Substitutions in an antibody Fv directed at ribosomal protein uL18

The target is large ribosomal subunit protein uL18 from candidate phyla bacteria: MKQRTKQALRKRRQQRIRAKISGSEIRPRIAVFRSHQHLYVQFIDDTKGQTLVSASDKELENGTPIEKARQLGLIAAKKAQEKHIAQAVFDRSGYAYHGRVKAIAEGIREGGLQV

The starting Fv has the sequence: VH: QVQLVQSGAEVKKPGSSVKVSCKASGGSISTRGISWVRQAPGQGLEWMGWILSSFDVTNYAQKFQGRVIITADESSNTAYMELNSLKSEDTAVYYCAKAEKRKGDSDWLRSLGEFSIWGQGTMVTVSS VL: DIVLTQTPLSLPVSLGDQASISCRSSQSVVASNGNTYLHWYLQKPGQSPKLLIYKISNRASGVPDRFSGSGSGTDFTLKISRVEAEDLGVYFCSQVSRVLTVTFGAGTKLELK

Co-folded model of the target and the binder:
């Protein structure tokens, strides 16, 4: 029988990634997480423990999960630009880099941030 | 079904600011973006920017960056456009505009620029 | 920025003529989902603009079937099969970019000869 959940494997991957990636005000860390029904993205200044930008897909009514993730990435990039953030480092949050996580990253780059 | 009603005409002096309001009825400004578009007398349409109040994000045309501030007040269902440091070439009719909600479009954020609903326009005259 | 170039800027017609208005973009306006967010508006004198055609070829509600839109890539056309008096005014094309900016063409004035 399975003794581990997808959540437990994800948490272990996240711990490995965070050991190597830290965000700052000039170059925040982009973190992605999923609640029951929604996808969230945050730009984090780890030096101060502050979230600089936050967005979710709650208001994105149409499209597949991947299409909504790309749009979420574009929105997050626009919010970051309002705060004069031009670059960031992507934290994959223990998710495999494909599907929705890749789509968010593509949307952020499309919005003009160096990632 | 959604209607946009704008504030009345204004006469302003160069160097001053103007703030135009756009009140929505029959729908919420918080679920879709509102854009501002202006038209100088005898000229074409010029997009100024939009606000997506549900995401707390704005986007301005480069020409207006630094002079325009677009805001929204969800409790009054009203958007505002403020244009600072007015010049005579800012004399124009200022419109608010938005898309009507359409289901089935997989990239519906771009519906922000599908202006199916327009306010009546607000004439702003800048003269000495 | 994406520039939309409309031709002609002025189009004199007689009632009953076919009219054709061109809109050319400085670069592709095709979105990542394959859709093209290119729209057409009519502004009659003293009125707000009204949406005529959305996404190249879809008529907005209440728009007569004598209006048709076509095109791909960078070249787009609005046609009126038989001009009526109510069609006179200024026609604008517009596009929504991948970064959610909007630009308009300069307009084409459809007027009687």
């Amino acid at each position: 029988m399975k003794q581990r959940t997808k959540q437990a494997l994800r948490k272990r991957r996240q711990q490995r990634i965070r050991a190597k990636i830290s965000g700052s005000e000039i170059r925040p860390r982009i973190a992605v997480f999923r609640s029951h029904q929604h996808l969230y993205v945050q730009f984090i200044d780890d030096t101060k423990g502050q979230t600089l930008v936050s967005a979710s897909d709650k208001e994105l009514e149409n499209g597949t999960p991947i299409e909504k993730a790309r749009q979420l990435g574009l929105i997050a990039a626009k919010k970051a630009q309002e705060k004069h953030i031009a670059q960031a480092v992507f934290d994959r949050s223990g998710y495999a880099y494909h599907g929705r996580v890749k789509a968010i990253a593509e949307g952020i780059r499309e919005g003009g941030l160096q990632v | 079904q959604v209607q946009l009603v704008q504030s009345g005409a204004e006469v302003k002096k160069p160097g001053s600011s103007v703030k135009v309001s756009c009140k929505a009825s029959g729908g919420s400004i918080s679920t879709r973006g509102i854009s501002w578009v202006r038209q100088a007398p005898g000229q074409g349409l010029e997009w100024m920017g939009w606000i997506l109040s549900s995401f707390d994000v704005t986007n301005y045309a480069q020409k207006f960056q630094g002079r325009v501030i677009i805001t929204a007040d969800e409790s009054s269902n009203t958007a505002y456009m403020e244009l600072n440091s007015l010049k005579s070439e800012d004399t124009a009719v200022y419109y608010c505009a938005k898309a009507e909600k359409r289901k089935g479009d997989s990239d519906w954020l771009r519906s922000l620029g599908e202006f199916s609903i327009w306010g009546q326009g607000t004439m702003v005259t800048v003269s000495s | 920025d994406i520039v939309l170039t409309q031709t002609p800027l002025s189009l004199p017609v007689s009632l009953g003529d076919q009219a054709s208005i061109s809109c050319r973009s400085s670069q592709s306006v095709v979105a990542s989902n394959g859709n093209t967010y290119l729209h057409w508006y009519l502004q009659k004198p003293g009125q707000s603009p009204k949406l005529l055609i959305y996404k190249i070829s879809n008529r907005a509600s209440g728009v007569p079937d004598r209006f048709s839109g076509s095109g791909s890539g960078t070249d787009f056309t609005l046609k009126i099969s038989r001009v009526e008096a109510e069609d006179l005014g200024v026609y604008f094309c517009s596009q929504v970019s991948r970064v959610l900016t909007v630009t308009f063409g300069a307009g084409t004035k459809l007027e009687l000869k």

Binder residues carry the prefix H: (heavy) or L: (light), target residues carry none, and numbering is sequential along each chain. All structures and effects on binding are computed, and none has been tested by experiment.

The site centers on a target helix bearing Gln71, Leu74, Ile75, Lys78, Lys79 and Glu82, beside a loop containing Glu59, Leu60 and Glu61. CDR-H2 spans helix and loop, CDR-H3 meets Leu60, Glu61, Gln71 and Ile75, and CDR-L3 reaches Leu74, Lys78 and Glu110. The starting Fv serves as the first lead.

Mutant 1. H:Gly104Gln + L:Val99Gly is predicted to stabilize the complex. H:Gln104 in CDR-H3 gives up a faint contact with Asn62. In CDR-L3, L:Gly99 keeps the hydrogen bond to Lys78, which uses the binder's backbone and needs no side chain. The benefit may be indirect, since H:Asp107 now rests against Gln71 and L:Ser32 hydrogen-bonds to Glu110. This mutant becomes the current lead.

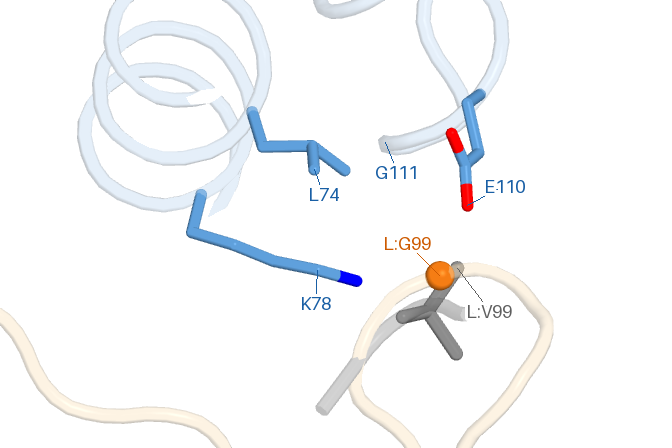
L:Val99Gly near Leu74, Lys78 and Glu110, with the old side chain gray, the new one orange and target residues blue. Each close-up shows one of several predicted models, with close polar atoms joined by dashes; the discussion ignores those that don't recur across predictions.

Mutant 2. H:Arg32Lys + H:Trp108Phe + L:Gly99Val is essentially level with the current lead by the score. H:Lys32 in CDR-H1 loses a marginal contact with Glu61, and L:Val99 retains the backbone bond to Lys78. H:Phe108 covers Leu60 as tryptophan did and adds a backbone hydrogen bond to Gln71. Glu110 trades H:Arg110 and L:Ser32 for a salt bridge with L:Arg98. Gains and losses may cancel, and the lead is unchanged.

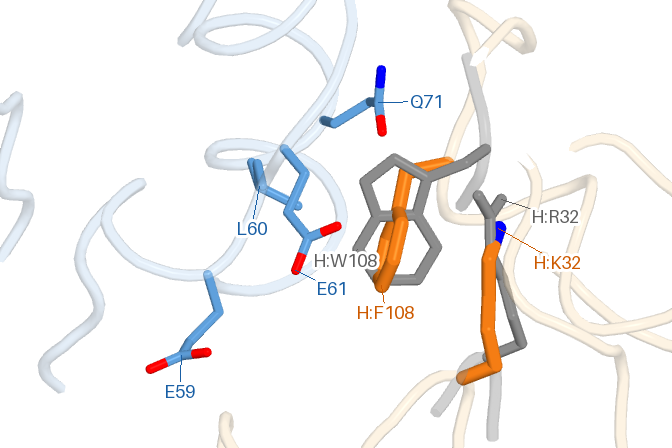
H:Trp108Phe and H:Arg32Lys with Glu59, Leu60, Glu61 and Gln71.

Mutant 3. H:Ser54Met + H:Thr58Leu + L:Ser97Gly is predicted to bind more weakly. H:Met54 lies against Glu59 as serine did, and L:Gly97 drops a slight contact with Glu110. H:Thr58 in CDR-H2 bonds to Glu82 through both backbone and hydroxyl, whereas leucine keeps the backbone bond and puts hydrocarbon beside the carboxylate. That exchange plausibly outweighs new polar contacts with Arg70, Gln71 and Lys78.

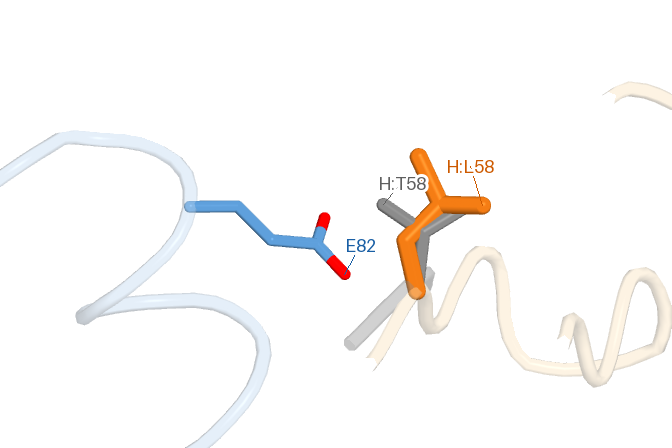
H:Thr58Leu beside Glu82.

Mutant 4. L:Ser32Asn + L:Ser97Arg + L:Gly99Tyr + L:Leu100Phe is inferior by the score. Neither L:Asn32 nor L:Arg97 keeps its predecessor's contact with Glu110. L:Tyr99 leans on Leu74 but loses the backbone bond to Lys78, while L:Phe100 spreads from Leu74 onto Ile75 and Lys78. The salt bridge from H:Lys101 to Glu61 also disappears. The added aromatic packing apparently cannot repay the polar losses.

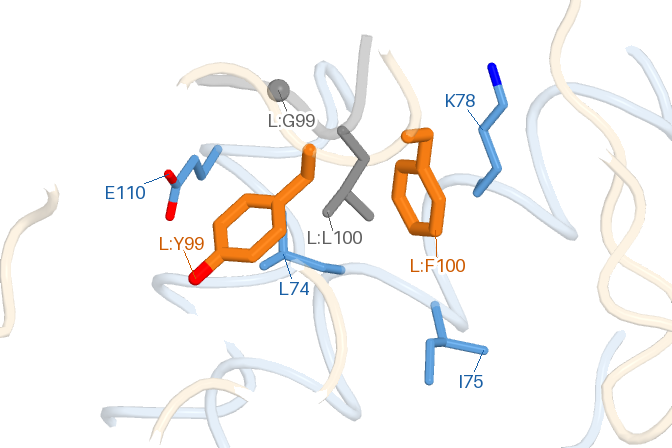
L:Gly99Tyr and L:Leu100Phe with Leu74, Ile75, Lys78 and Glu110, the old binder superposed on the new pose.

Mutant 5. H:Val57Tyr + H:Thr58His + L:Arg98Tyr is predicted to destabilize the complex. H:Val57 sits against Lys78 and Lys79, whose long aliphatic stems suit a nonpolar neighbor. Tyrosine extends this contact to Ile75 and Glu82, and L:Tyr98 lies closer against Glu110 than arginine did. However, H:His58 forfeits the hydrogen bonds to Glu82, and H:Asn59 no longer packs against Lys78. The larger residues may unseat this stretch of CDR-H2.

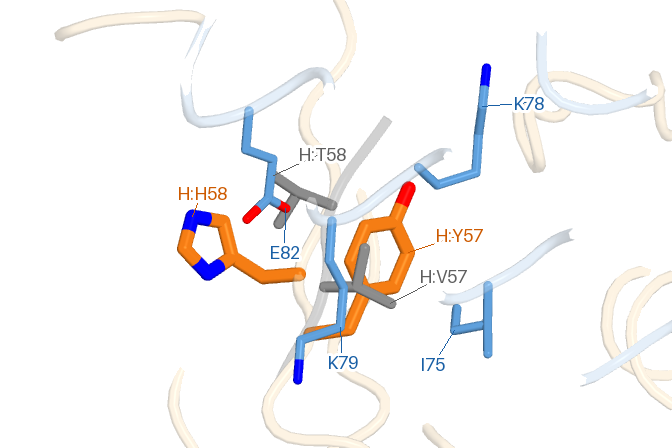
H:Val57Tyr and H:Thr58His with Ile75, Lys78, Lys79 and Glu82.

Mutant 6. For H:Ser54Leu + H:Asp56Leu + H:Arg110Lys + L:Asn33Leu, the prediction is weaker binding. H:Leu54 still meets Glu59, H:Leu56 still only grazes Lys79 and Glu82, and H:Lys110 preserves the salt bridge to Glu110. L:Leu33 moves from the fringe of Arg70 onto Glu67, and H:Asp107 leaves Gln71. These small changes do not clearly explain the result, although leucine is a poor match for such charged surroundings.

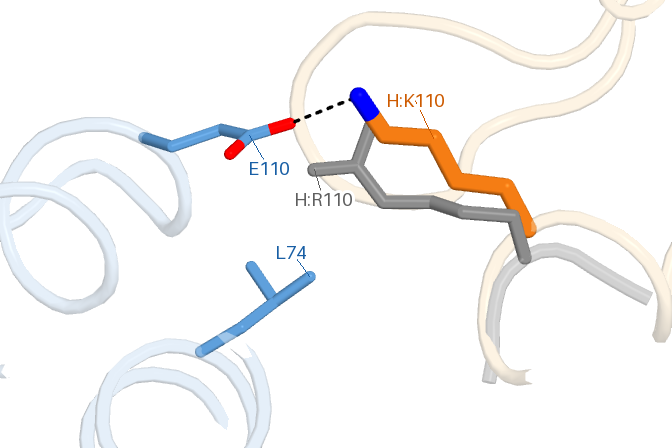
H:Arg110Lys with Leu74 and Glu110.

Mutant 7. H:Ser54Arg + L:Leu100Ile is also inferior by the score. H:Arg54 packs against Glu59, as serine did, without forming the salt bridge that their charges might suggest. L:Ile100 stays on Leu74, although its branching near the backbone may alter the fit. L:Arg98 gains contact with Glu110 and H:Asp107 again leaves Gln71, but the contacts reveal no clear cause.

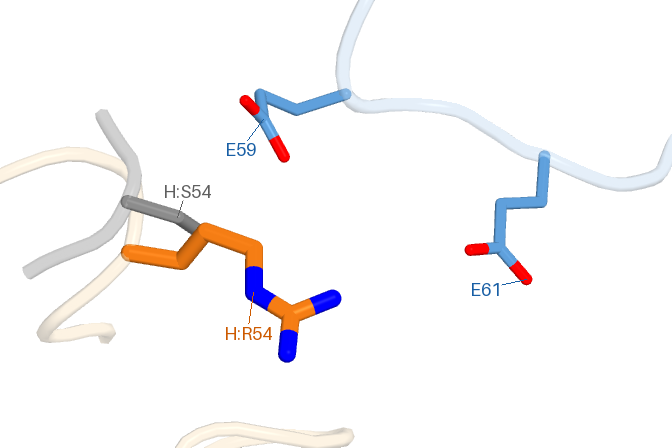
H:Ser54Arg near Glu59 and Glu61.

Mutant 8. H:Ser53Ala + H:Phe55Tyr + H:Trp108Phe + H:Gly113Phe is predicted to bind more tightly. Positions H:53 and H:113 make no steady target contact before or after. H:Tyr55 keeps the ring's packing on Glu59, Leu60 and Ile75 and the backbone bond to Lys79, while its hydroxyl adds hydrogen bonds to the backbone of Ser56, Glu59 and Leu60. H:Phe108 reaches Glu61 as well as Leu60 and bonds to Gln71 through its backbone, though H:Lys101 loses its salt bridge to Glu61. The hydroxyl is an attractive explanation, but it is not tested alone. All four substitutions pass into the current lead.

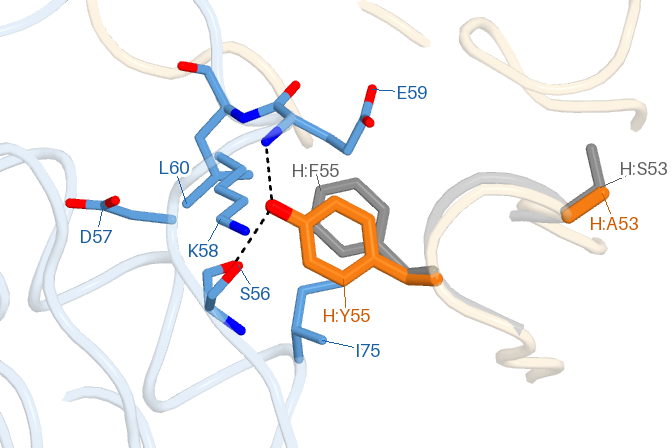
H:Phe55Tyr and H:Ser53Ala with the Ser56 to Leu60 segment and Ile75.

Mutant 9. H:Thr31Lys + H:Val57Asp is predicted to destabilize the complex severely. No reliable bound structure emerges, so only the old contacts can guide interpretation. H:Thr31 in CDR-H1 merely brushes Glu59, whereas H:Val57 packs on Lys78 and Lys79. Aspartate might seem complementary to lysine, but a short carboxylate probably fits poorly against the nonpolar stems.

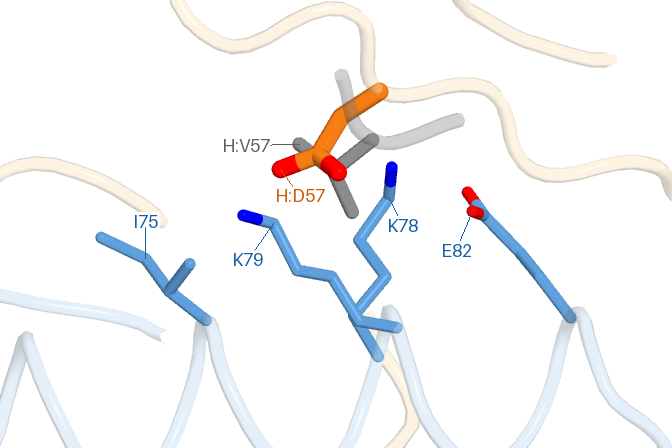
H:Val57Asp with Ile75, Lys78, Lys79 and Glu82.

Mutant 10. Weaker binding is predicted for H:Arg102Pro + H:Phe108Arg + L:Gly99Asn. Position H:102 remains clear of the target, and L:Asn99 bonds to Lys78 through its side chain instead of its backbone. H:Arg108 hydrogen-bonds to the backbone of Glu59 but abandons the packing on Leu60 and Glu61. H:Arg32 loses a salt bridge to Glu61, and H:Asp107 approaches the like-charged Glu67. Uncovering the hydrophobic Leu60 probably contributes, and proline may also constrain CDR-H3.

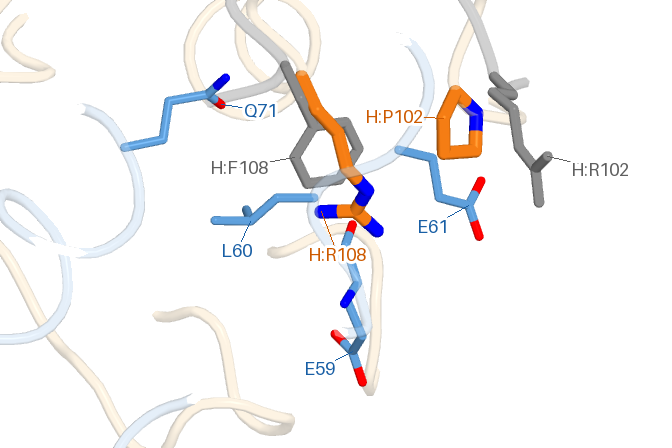
H:Phe108Arg and H:Arg102Pro with Glu59, Leu60, Glu61 and Gln71.

Mutant 11. H:Val57Tyr + H:Asp107His + L:Gly99Gln is far inferior by the score and cannot be placed on the target with confidence. In the current lead, H:Asp107 just reaches Gln71, while H:Val57 and L:Gly99 both engage Lys78. Enlarging both neighbors of that lysine may crowd it. Yet H:Tyr57 is accommodated in mutant 5, so tyrosine alone need not prevent docking.

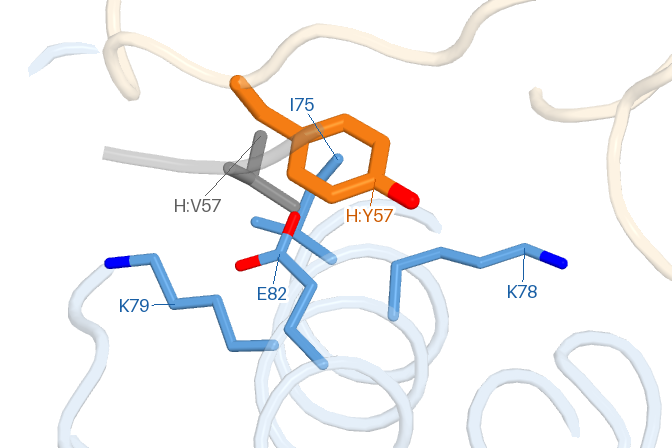
H:Val57Tyr with Ile75, Lys78, Lys79 and Glu82.

Mutant 12. H:Tyr55Leu + H:Lys103Gln + H:Ser106Lys + L:Leu100His is predicted to bind much more weakly. H:Leu55 keeps its contacts with Lys79 and the Glu59 side chain but loses the hydrogen bonds to the target backbone and the packing on Leu60 and Ile75. H:Gln103 gives up a backbone bond to Asn62, H:Lys106 replaces a hydrogen bond to Glu67 with simple packing, and L:His100 brings a polar ring to Leu74. Nearby, H:Val57 slips off Lys78. Removing the tyrosine that bridges loop and helix is probably a major cost.

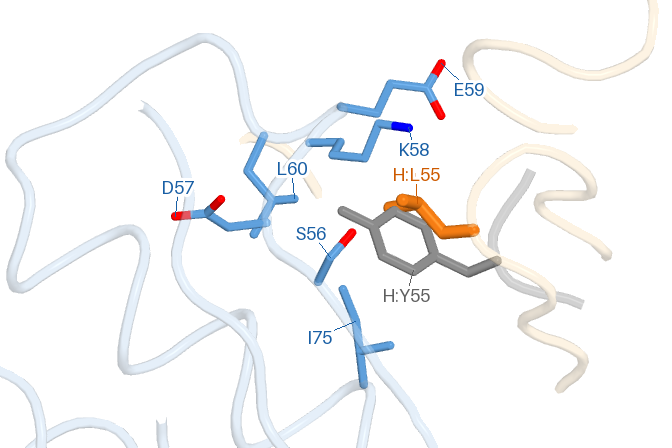
H:Tyr55Leu with the Ser56 to Leu60 segment and Ile75.

Mutant 13. H:Leu52Asp + H:Arg110Phe + L:Leu100Met is predicted to destabilize the complex greatly, and no dependable structure is obtained. H:Leu52 in CDR-H2 lies at the edge of Ile75, where a charge may be unwelcome. Phenylalanine cannot reproduce the salt bridge from H:Arg110 to Glu110, and methionine changes the partner of Leu74. Their separate effects are unresolved.

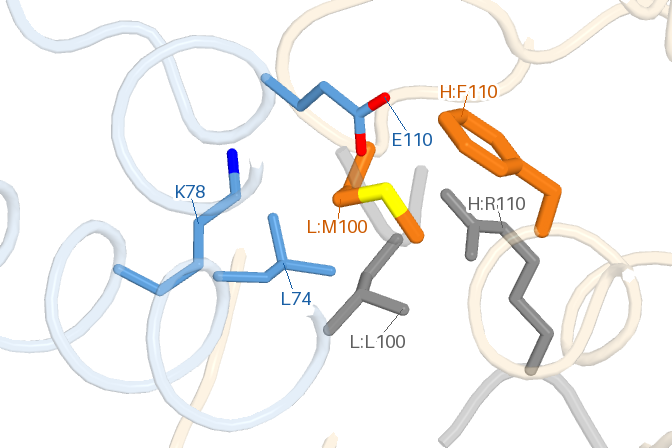
L:Leu100Met and H:Arg110Phe with Leu74, Lys78 and Glu110.

Mutant 14. H:Arg102Gly + H:Glu114Gln + L:Ala31Gly is superior by the score, although none of these positions contacts the target steadily before or after. The changes may let CDR-H3 and CDR-L1 settle differently. H:Gln104 now rests on Asn62, H:Asp107 forms a salt bridge with Arg70, and H:Leu109 extends to Leu74. In exchange, the links from H:Lys103 to Asn62 and from H:Arg110 to Glu110 are lost. This mutant becomes the current lead.

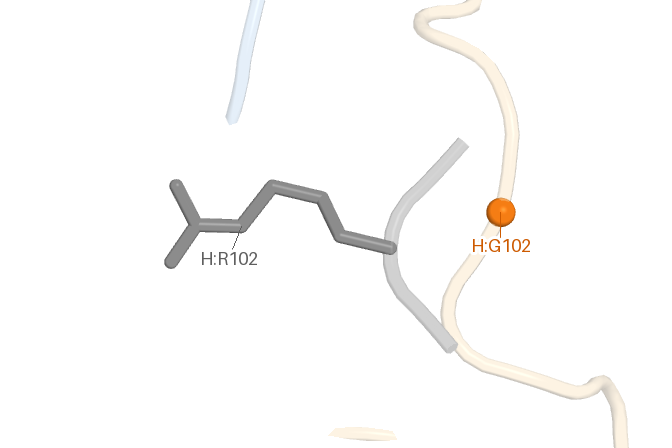
H:Arg102Gly, with the old binder superposed on the new pose and no target residue near enough to show.

Mutant 15. H:Thr58Arg + H:Ser106Leu + H:Phe108Leu is far inferior by the score. H:Arg58 replaces the hydroxyl bond to Glu82 with a salt bridge, and H:Leu106 adds contact with Gly63 while keeping its backbone bond to Gln71. H:Leu108 holds Leu60 but no longer reaches Glu61. H:Arg32 also loses Glu61, and H:Gln104 loses Asn62. A looser grip on the target loop may outweigh the new charge pair.

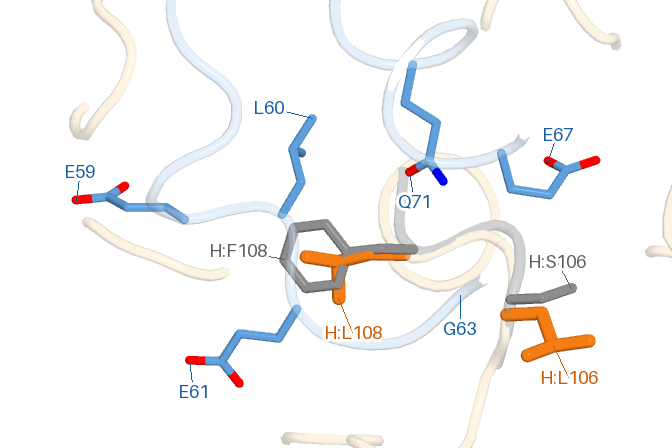
H:Phe108Leu and H:Ser106Leu with Leu60, Glu61, Gly63 and Gln71.

Mutant 16. Much weaker binding is predicted for H:Arg32Lys + H:Ser106Asp + H:Leu109Ile + L:Leu100Gly. H:Lys32 maintains the salt bridge to Glu61, but H:Asp106 shifts its backbone bond from Gln71 to Asn62. H:Ile109 keeps the helix contacts and loses Leu60, while L:Gly100 has no side chain to offer Leu74. H:Asp107 parts from Arg70, and H:Phe108 loses its bond to Gln71. Both hydrophobic packing and the register of CDR-H3 appear to suffer.

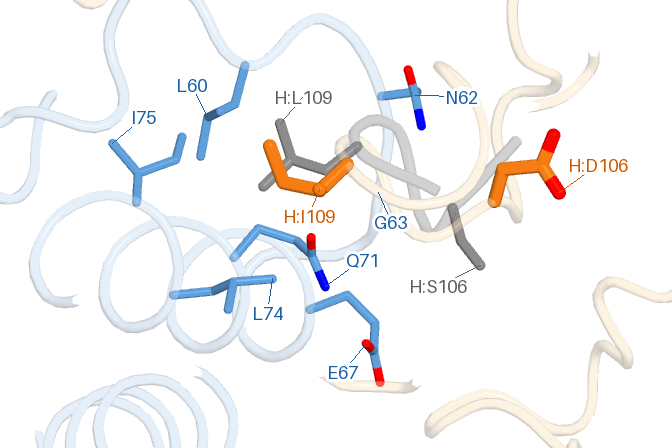
H:Leu109Ile and H:Ser106Asp with Leu60, Asn62, Gln71, Leu74 and Ile75.

Mutant 17. H:Phe108Ile + L:Ser32Gly is predicted to destabilize the complex. L:Gly32 loses only a glancing contact with Arg70, and H:Ile108 keeps the contacts of phenylalanine while adding Asn62. Around them, however, H:Arg32 loses Glu61, H:Gln104 loses Asn62, and H:Tyr55 loses its bond to the Leu60 backbone. A flat ring may support this arrangement better than a branched chain.

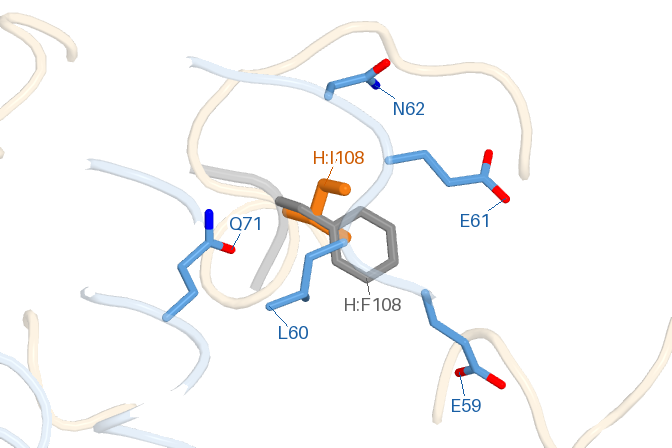
H:Phe108Ile with Glu59, Leu60, Glu61, Asn62 and Gln71.

The best design is mutant 14, which also carries the substitutions of mutants 1 and 8. It has a confidently modeled interface and is predicted to bind far more tightly than the starting Fv.

Its sequence is: VH: QVQLVQSGAEVKKPGSSVKVSCKASGGSISTRGISWVRQAPGQGLEWMGWILASYDVTNYAQKFQGRVIITADESSNTAYMELNSLKSEDTAVYYCAKAEKGKQDSDFLRSLFQFSIWGQGTMVTVSS VL: DIVLTQTPLSLPVSLGDQASISCRSSQSVVGSNGNTYLHWYLQKPGQSPKLLIYKISNRASGVPDRFSGSGSGTDFTLKISRVEAEDLGVYFCSQVSRGLTVTFGAGTKLELK

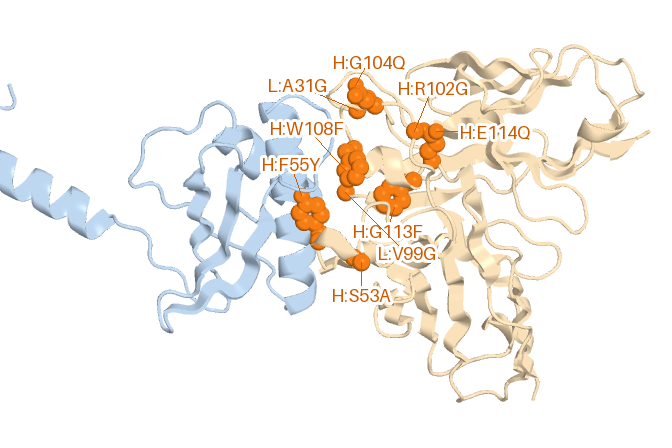
The final complex, with the target pale blue, the binder pale orange and side chains that differ from the start as orange spheres.

For this target, the predictions favor covering Leu60, Leu74 and Ile75 with well-fitted hydrophobic side chains: an aromatic ring at H:108, leucine at H:109 and L:100, and tyrosine at H:55, whose hydroxyl also bonds to the target backbone. Along the helix, they favor a compact nonpolar residue at H:57 against Lys78 and Lys79, threonine at H:58 for Glu82, and asparagine at H:59 for Lys78. Backbone bonds from H:106, H:108 and H:109 to Gln71, and from L:99 to Lys78, complete the core, with serine preferred at H:106 and glycine or valine at L:99. Salt bridges at the rim join H:Arg32 to Glu61, H:Asp107 to Arg70 and L:Arg98 to Glu110, though such pairings shift between mutants.

The predictions disfavor mutants that put charge at H:52, H:57 or H:108, add bulk at H:54, H:57, H:58 or H:106, or remove the rings at H:55 and H:108. Because every mutant combines substitutions, these preferences are inferences from groups. Added contacts alone do not ensure a better prediction, and loop positions that never touch the target also deserve attention.